Side-chain swaps in an antibody against S-adenosylmethionine decarboxylase

The target was S-adenosylmethionine decarboxylase proenzyme from Pseudomonadota, possibly one domain of it: MMQGAYSPGTHVILDFWDAVGLADFSFIASAMRDAARACSATVLDIRLHQFGGEGGVTGVALLAESHISIHTWPEMGYAALDVFMCGACDAQKAIEPLTHAFKPARHNITILTRGDV

The starting design was an antibody Fv: VH: QVQLQQSGPGLVKPSQTLSLTCGISGDSISTTYANWNWLRQSPSRGLEWLGRTYFKESWQNDYAVSMKSRITINPDTSRNQFSLQLNSVTPEDTAVYYCARLKYQTKVSEPGNEIVWGRGTLVTVSS VL: QSVLTQPPSASGTPGQRVTISCSGSSSDPGLSISNWYQQVPGKPPKLLIYYARHRASGVSDRFSGSKSGTSASLAISGLQSEDEADYYCEAPDISRFSKVFGGGTKLTVL

This is the structural model for those sequences.
């Protein structure tokens, strides 16, 4: 169902501090999948890469509606995520499941409208 | 269970090279989810991180900025150990030196981040 | 440049709650005080808290960590004589690929 004629996309930028699961490859993939599901988004593919030494993860969930990306620094307890969605999906619905999964002690959430003219 | 065994001399003269070795049992130095650190501790400066070595497609080193010009950390995969060399020592390098294995949690259902320390080696730099 | 400041000493009596503070330099975005260590004299340090508030394996629930802004705190409830030790905070410094430790706090149990 269409919301008002306001913006073609919403971009949610998340900074998670002192978070958990940042070196757990399968946990991160699951969290991204759950976040997409909460937004009623369709996952086309998930591509993650895990680094040696620290076990940090970088990657993306490709969605029919755009994407979710993540990069983790286990040595800092820090994760940088973004959720970009257009159409009928609501990117803001990703905030709660991502926050619940990663359990950050502190987070910062920035919400941007994309294509606003 | 992972254990670290330190060895090396306890007395070094000024301007010489400090050399220590850390043997590893219960794990491989080539593991991809841990890094291998040297630290030191003195009453005047407390606990200081010196550097680390780890395997990420090839062997990598990170050194504290204050130590970069004098420090070398080498893995020895055949002996499952890693070493510290600190050149041109002065009495300010007198400290207890520790090796340590840092491993970050790889499964949320398993125990969290782990650090295993060697017992420490007192190195005195004196003429 | 980056310095973590701890009080040099703290004290309490058995059964009390004691807190130990750790303060970072203001506005250093590469530092996030995350870890606490206990060091009993003659022994190497032992990890107590990681990621600001998570207890390491085998650490009593009498130990807890918290963080606010550039400061962190370690709390010890139900103080016991075996808690007498040195306590260190630590922050990774991602911009320098290094680690910074506080100066340590000597806890005396009276």

Residues are numbered sequentially along each chain. Antibody residues carry HC or LC, for heavy or light chain, and unlabelled residues belong to the target. Every structure and every effect on binding described here was computed, not measured.

The site was largely made of loops. At the start, the heavy chain lay against the stretch from Q50 to G55 and reached D24 and F27. The light chain covered D18 to V20, K103 and A105, and both chains met at the loop from P74 to M76.

The first mutant paired HC V108P with LC A52S, and it was predicted to bind far worse than the starting design. In CDR-H3, HC V108 had rested against F27 and made a backbone hydrogen bond to D24, while LC A52 had touched D18. Proline lacks a backbone NH, so it could not donate such a bond. That was a plausible cost, but the model found no reliable placement for the antibody, and either swap could have been responsible.

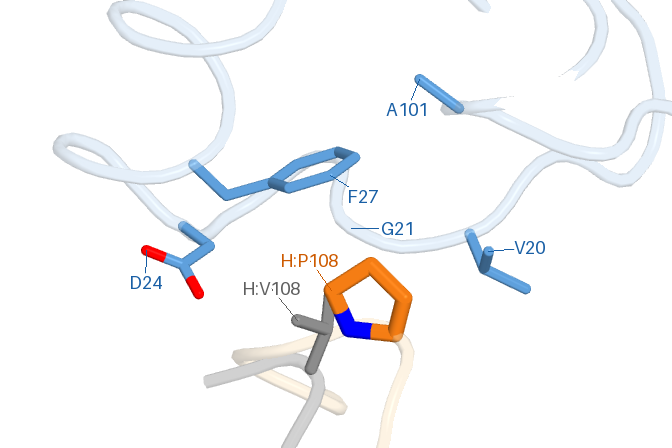
HC V108P near target V20, D24 and F27, with the old side chain in gray, the new one in orange and target residues in blue. The close-ups each come from a single predicted structure, whose polar contacts are dashed; the text goes by what most predictions agree on, which may be fewer bonds.

Next came HC A34H, HC Y104F, HC T106F and LC R53F, which together were expected to hurt greatly. HC Y104 had lain against E54, P74 and E75, and LC R53 had hydrogen-bonded to the backbone of D18 and K103. Phenylalanine removed polar groups at both positions, and the other swaps put rings where small residues had only grazed the target. With the complex left uncertain, these costs could not be separated.

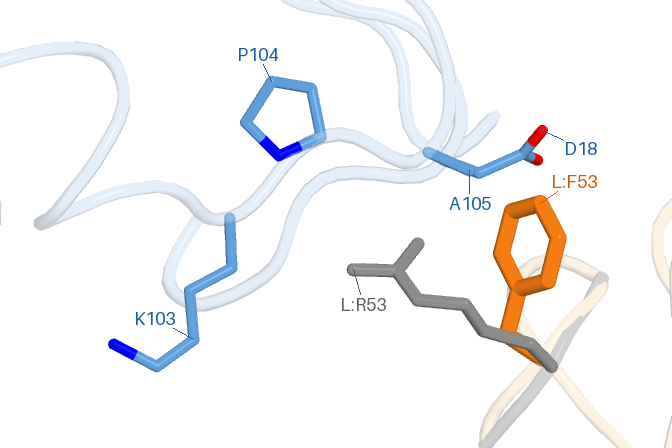
LC R53F, laid onto the earlier design's pose, near target D18, K103 and A105.

The combination of HC T32N, HC Y54R, HC K107N and LC R53I was predicted to leave binding about the same. Position HC 32 lost its backbone bond to G53, and LC I53 stayed against A105 without the arginine's hydrogen bonds. In return, HC R54 formed a salt bridge with E54, and LC H54 bonded to the backbone of D18. Gains and losses may have cancelled, and the starting sequence remained the working design.

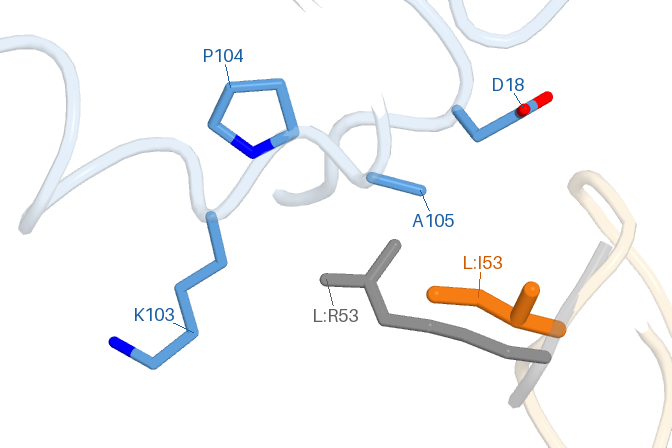
LC R53I beside target D18, K103, P104 and A105.

LC S34T with LC Y51F was strongly disfavored by the calculation, which gave no dependable complex. LC S34 had hydrogen-bonded to D18. LC Y51, in CDR-L2, had nestled among D18, A19, P74 and G77 and bonded to the backbone of P74. One swap added a methyl group and the other removed a hydroxyl, so this patch appeared sensitive to small changes.

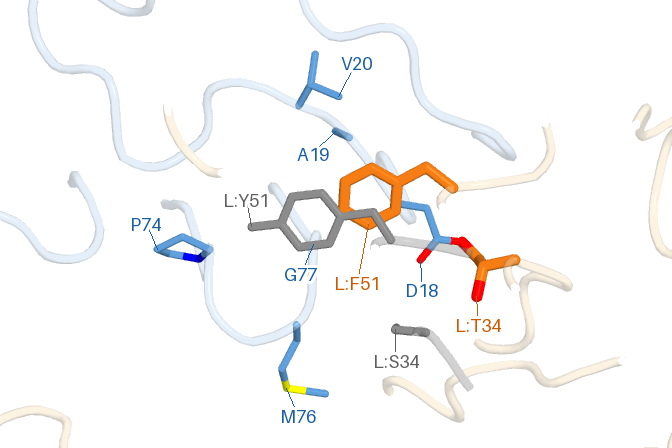
LC Y51F and LC S34T, with target D18, A19, P74 and G77.

A mutant carrying HC F55V and LC I94P was predicted to impair binding. LC P94 still touched M76, as isoleucine had. HC V55 gained a backbone bond to G53, where phenylalanine had only brushed the loop, and HC N35 also bonded to G53. The contacts did not explain the decline.

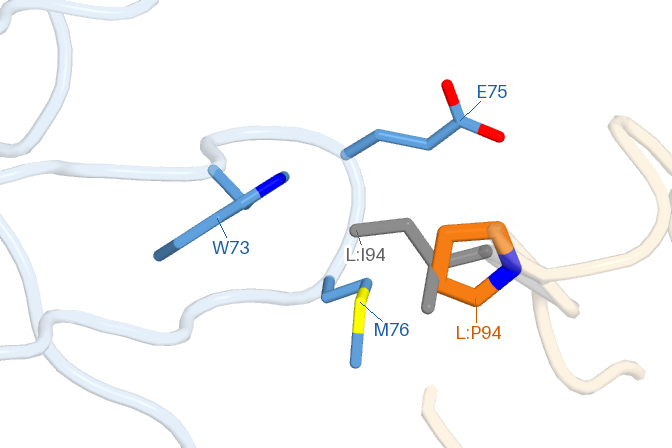
LC I94P next to target W73, E75 and M76.

With HC Y104L, HC T106I, HC V108T and LC Y51H, the antibody was much less likely to bind, by the model. Leucine removed the flat ring against P74, threonine brought a hydroxyl to the nonpolar contact with F27, and histidine shortened the reach of LC 51. Any of these could have loosened the fit, but the predicted arrangement was too uncertain to say which.

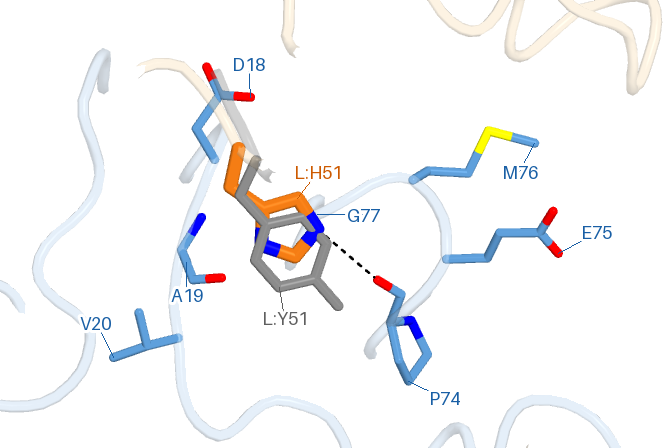
LC Y51H among target D18, A19, P74 and G77.

HC Y54S, HC T106I, HC K107R and LC Y51L were together predicted to bind worse, again without a trustworthy pose. HC Y54 had covered G53, while HC T106 and HC K107 had sat at the fringe near D24. Glycine exposes backbone that a ring can lie against, so losing tyrosines beside both G53 and G77 may have cost close packing.

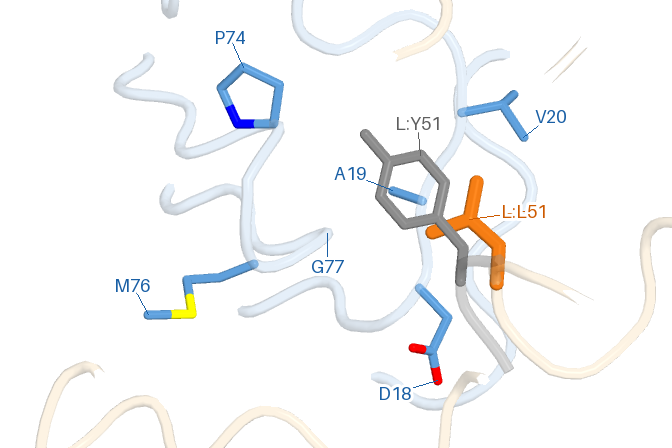
LC Y51L with target D18, A19, P74 and G77.

Pairing HC Y104R with HC V108P was expected to hurt badly. Arginine might seem suited to the acidic E54 and E75, but it replaced a ring that had also covered P74, and proline again altered the backbone facing D24. No convincing complex emerged, so charge matching was not enough in this combination.

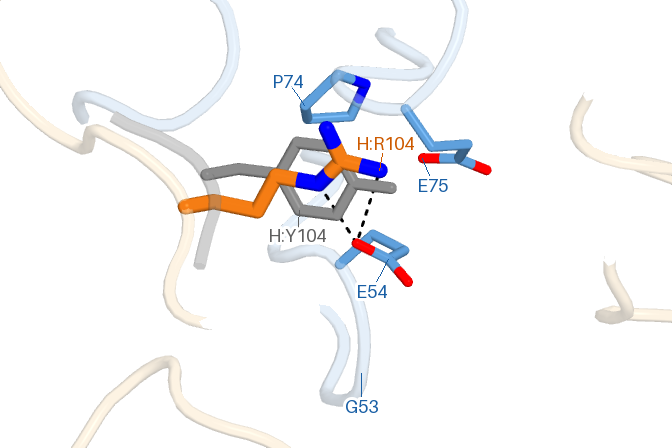
HC Y104R near target G53, E54, P74 and E75.

The swaps HC K56R and LC S34E were predicted to impair binding severely. HC K56 had lain along F51 and G52, and arginine kept its charge with a bulkier tip. Glutamate put a negative charge where serine had bonded to the negative D18. Repulsion was a reasonable suspect, although there was no firm pose in which to check it.

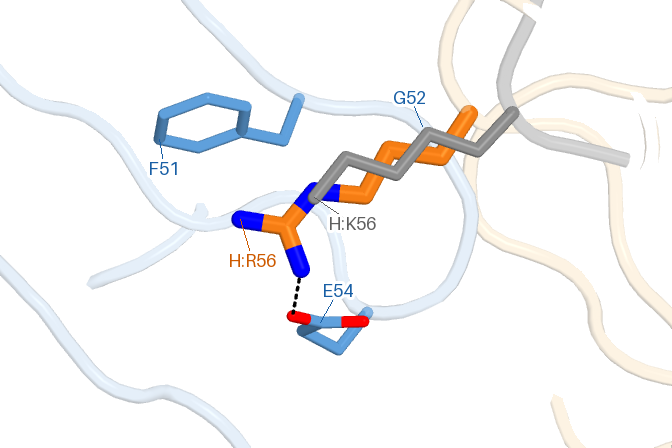
HC K56R beside target F51, G52 and E54.

Another mutant combined HC T32L, HC T106I, LC Y51N and LC R53S, and the calculation disfavored it heavily. Leucine added nonpolar bulk where HC T32 had met the backbone of G53. The light-chain swaps shortened side chains that had reached the backbone of P74, D18 and K103. The antibody found no settled position. Since LC R53 had been replaced before with little net effect, its loss was not an obvious explanation.

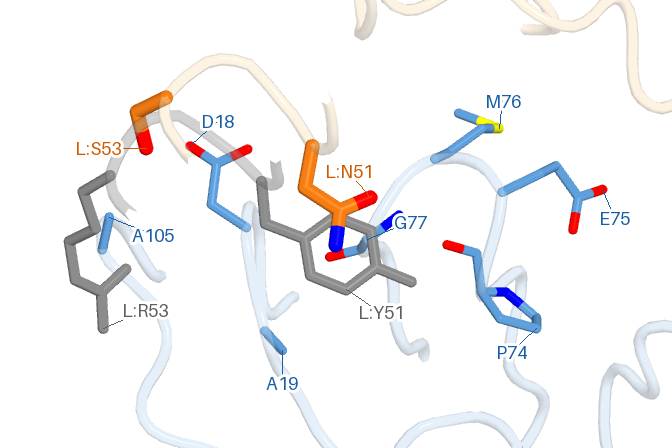
LC Y51N and LC R53S, with target D18, P74, G77 and A105.

HC T32Q with HC Y104H was predicted to bind much worse. Both positions had faced the turn at G53 and E54. Glutamine was longer than threonine and histidine smaller than tyrosine, so the pair may have spoiled the fit there, though the model could not place the complex with confidence.

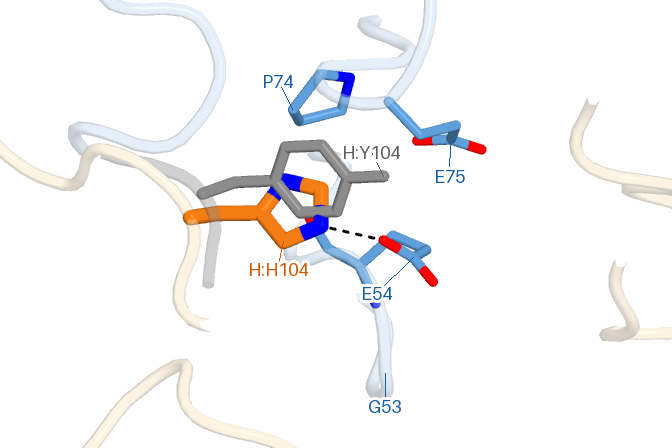
HC Y104H near target G53, E54, P74 and E75.

The set HC Y33L, HC F55M, HC K107T and LC R53T made the antibody far less likely to bind, by the model. HC Y33 had hydrogen-bonded to Q50 and rested on Q50 and G55, and leucine offered neither hydroxyl nor ring. Threonine at LC 53 lacked arginine's reach, while the other two positions had been marginal. No reliable structure was available to apportion the blame.

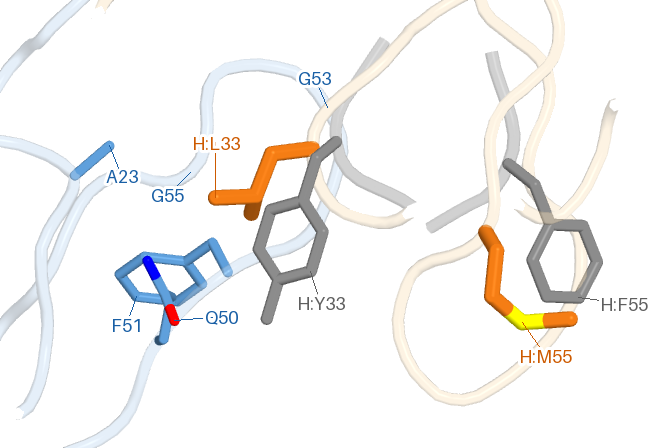
HC Y33L and HC F55M, with target Q50, F51, G53 and G55.

HC T32S, HC Y54R, HC Y104W and LC P29D were together predicted to improve binding greatly, and this mutant became the working design. The antibody shifted on the target. HC S32, formerly bonded to G53, now bonded to the backbone of G52, E54 and G55. HC W104 kept the contacts with P74 and E75, added G55, and hydrogen-bonded to the backbone of E54. HC R54 left G53 for a salt bridge with E75, and HC E57 arrived at F51 and G52. Meanwhile HC R52 lost its salt bridge with E54, and LC D29 made no lasting contact.

A smaller residue may have let the glycine-rich loop approach, while tryptophan supplied a broad face and an NH donor. No swap was isolated, however, and HC Y54R had already appeared in a neutral mutant.

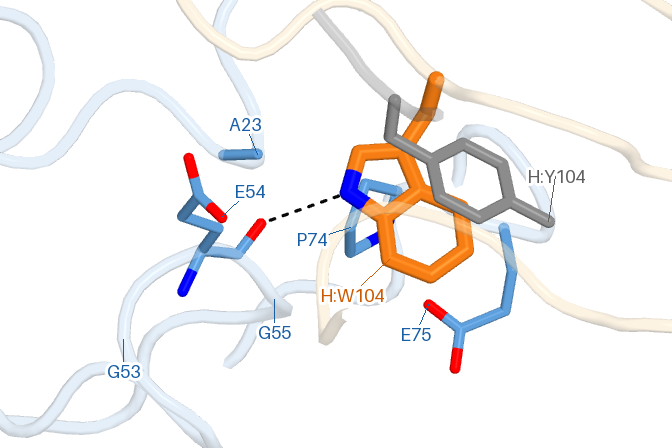
HC Y104W with target E54, G55, P74 and E75.

On that background, LC H54Y with LC P92S was expected to help, and both swaps were carried forward. LC Y54 lay against V20 as histidine had, and LC Y51 now joined it there. LC R53 gained a bond to the backbone of D18. LC S92 only skimmed M76, where proline had packed, and LC S34 lost its bond to D18. Better aromatic cover of the nonpolar V20 may have outweighed those losses.

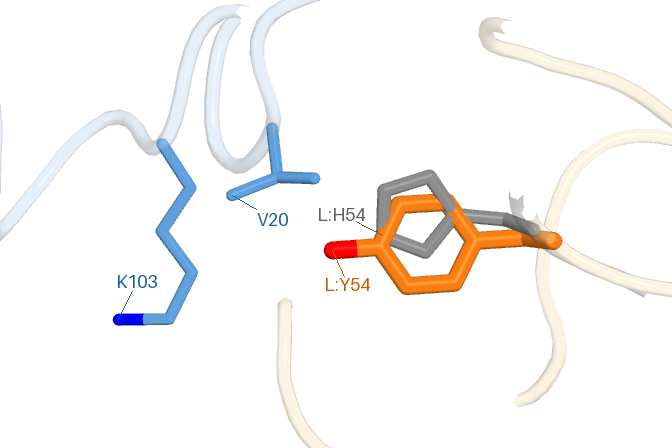
LC H54Y beside target V20 and K103.

HC S32G, HC K56V, HC E57Y and LC Y54Q were predicted to bind worse than the new working design. HC V56 still touched F51, HC Y57 kept the bonds to H49 and G52, and LC Q54 still met V20. But HC G32, without a hydroxyl, lost serine's bonds to G52 and E54, retaining a backbone bond to G55. The salt bridge from HC R54 to E75 disappeared, as did the contact of LC Y51 with V20. These losses probably outweighed the contacts regained at D18.

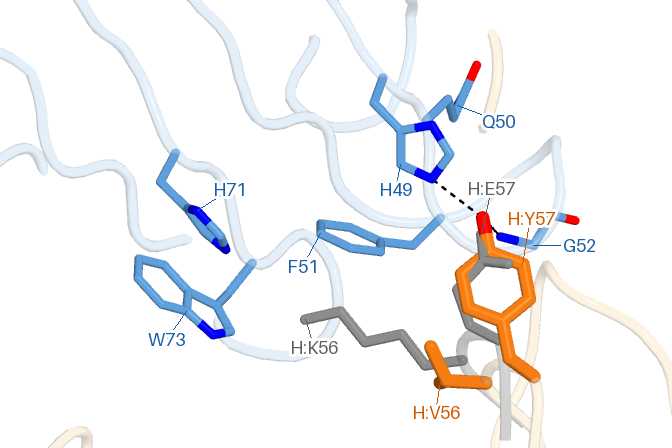
HC E57Y and HC K56V, with target H49, F51 and G52.

In CDR-L1, LC L31P with LC I33Q was predicted to impair binding sharply, leaving no credible pose. LC L31 had made a backbone hydrogen bond to R106, whereas LC I33 had hardly reached D18. Proline may have disrupted that bond or bent the loop, though glutamine could also have contributed.

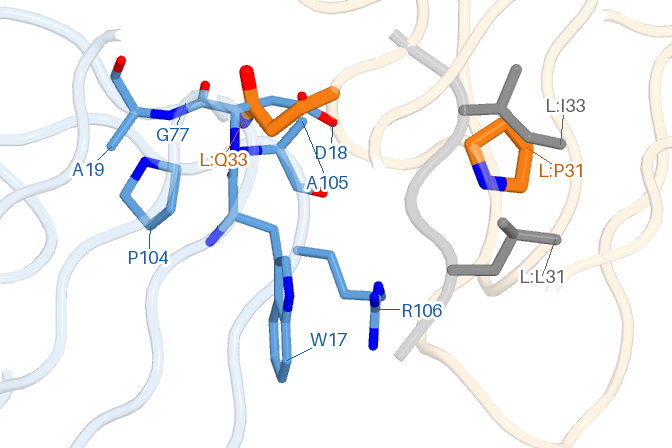
LC I33Q and LC L31P, laid onto the earlier design's pose, near target W17, D18 and R106.

HC V108P, this time with LC Y54H, was strongly disfavored by the calculation. HC P108 still touched F27 and reached V20 and G21, but the backbone bond to D24 was gone. The restored LC H54 made only a glancing contact with V20, and HC S32 lost its hold on G52 and E54. Every mutant containing HC P108 had fared far worse, which suggested that the bond to D24 mattered, although this proline was never tried alone.

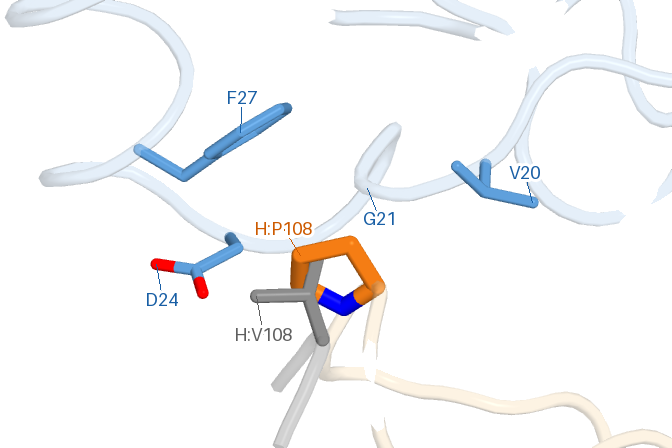
HC V108P with target V20, G21, D24 and F27.

The best design overall carried HC T32S, HC Y54R, HC Y104W, LC P29D, LC H54Y and LC P92S. It was predicted to bind far better than the start, with a confidently modelled interface: VH: QVQLQQSGPGLVKPSQTLSLTCGISGDSISTSYANWNWLRQSPSRGLEWLGRTRFKESWQNDYAVSMKSRITINPDTSRNQFSLQLNSVTPEDTAVYYCARLKWQTKVSEPGNEIVWGRGTLVTVSS VL: QSVLTQPPSASGTPGQRVTISCSGSSSDDGLSISNWYQQVPGKPPKLLIYYARYRASGVSDRFSGSKSGTSASLAISGLQSEDEADYYCEASDISRFSKVFGGGTKLTVL

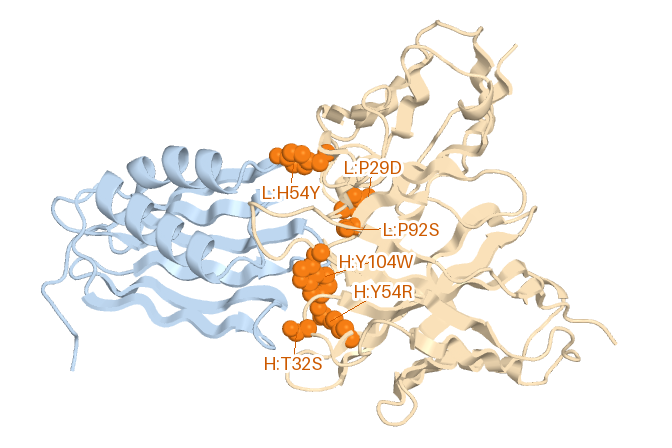
The whole final complex, with the target in pale blue, the antibody in pale orange and side chains that differ from the start as orange spheres.

On the heavy chain, the predictions favored a small hydroxyl residue at HC 32 to bond with the backbone of G52 and E54, and a large aromatic donor at HC 104 against G55, P74 and E75. They favored arginine at HC 54 facing E75, and valine at HC 108, with its backbone free to bond to D24 and its side chain on F27. On the light chain, they favored tyrosines at LC 51 and LC 54 around V20. The best design also held D18 through LC S32, LC R53 and LC K67, and covered M76 with the nonpolar LC I94 and LC F97.

The changes to avoid, judged from combined swaps, were proline at HC 108 or LC 31, longer side chains at HC 32, anything but tyrosine or tryptophan among those tried at HC 104, replacement of LC Y51, and added negative charge beside D18.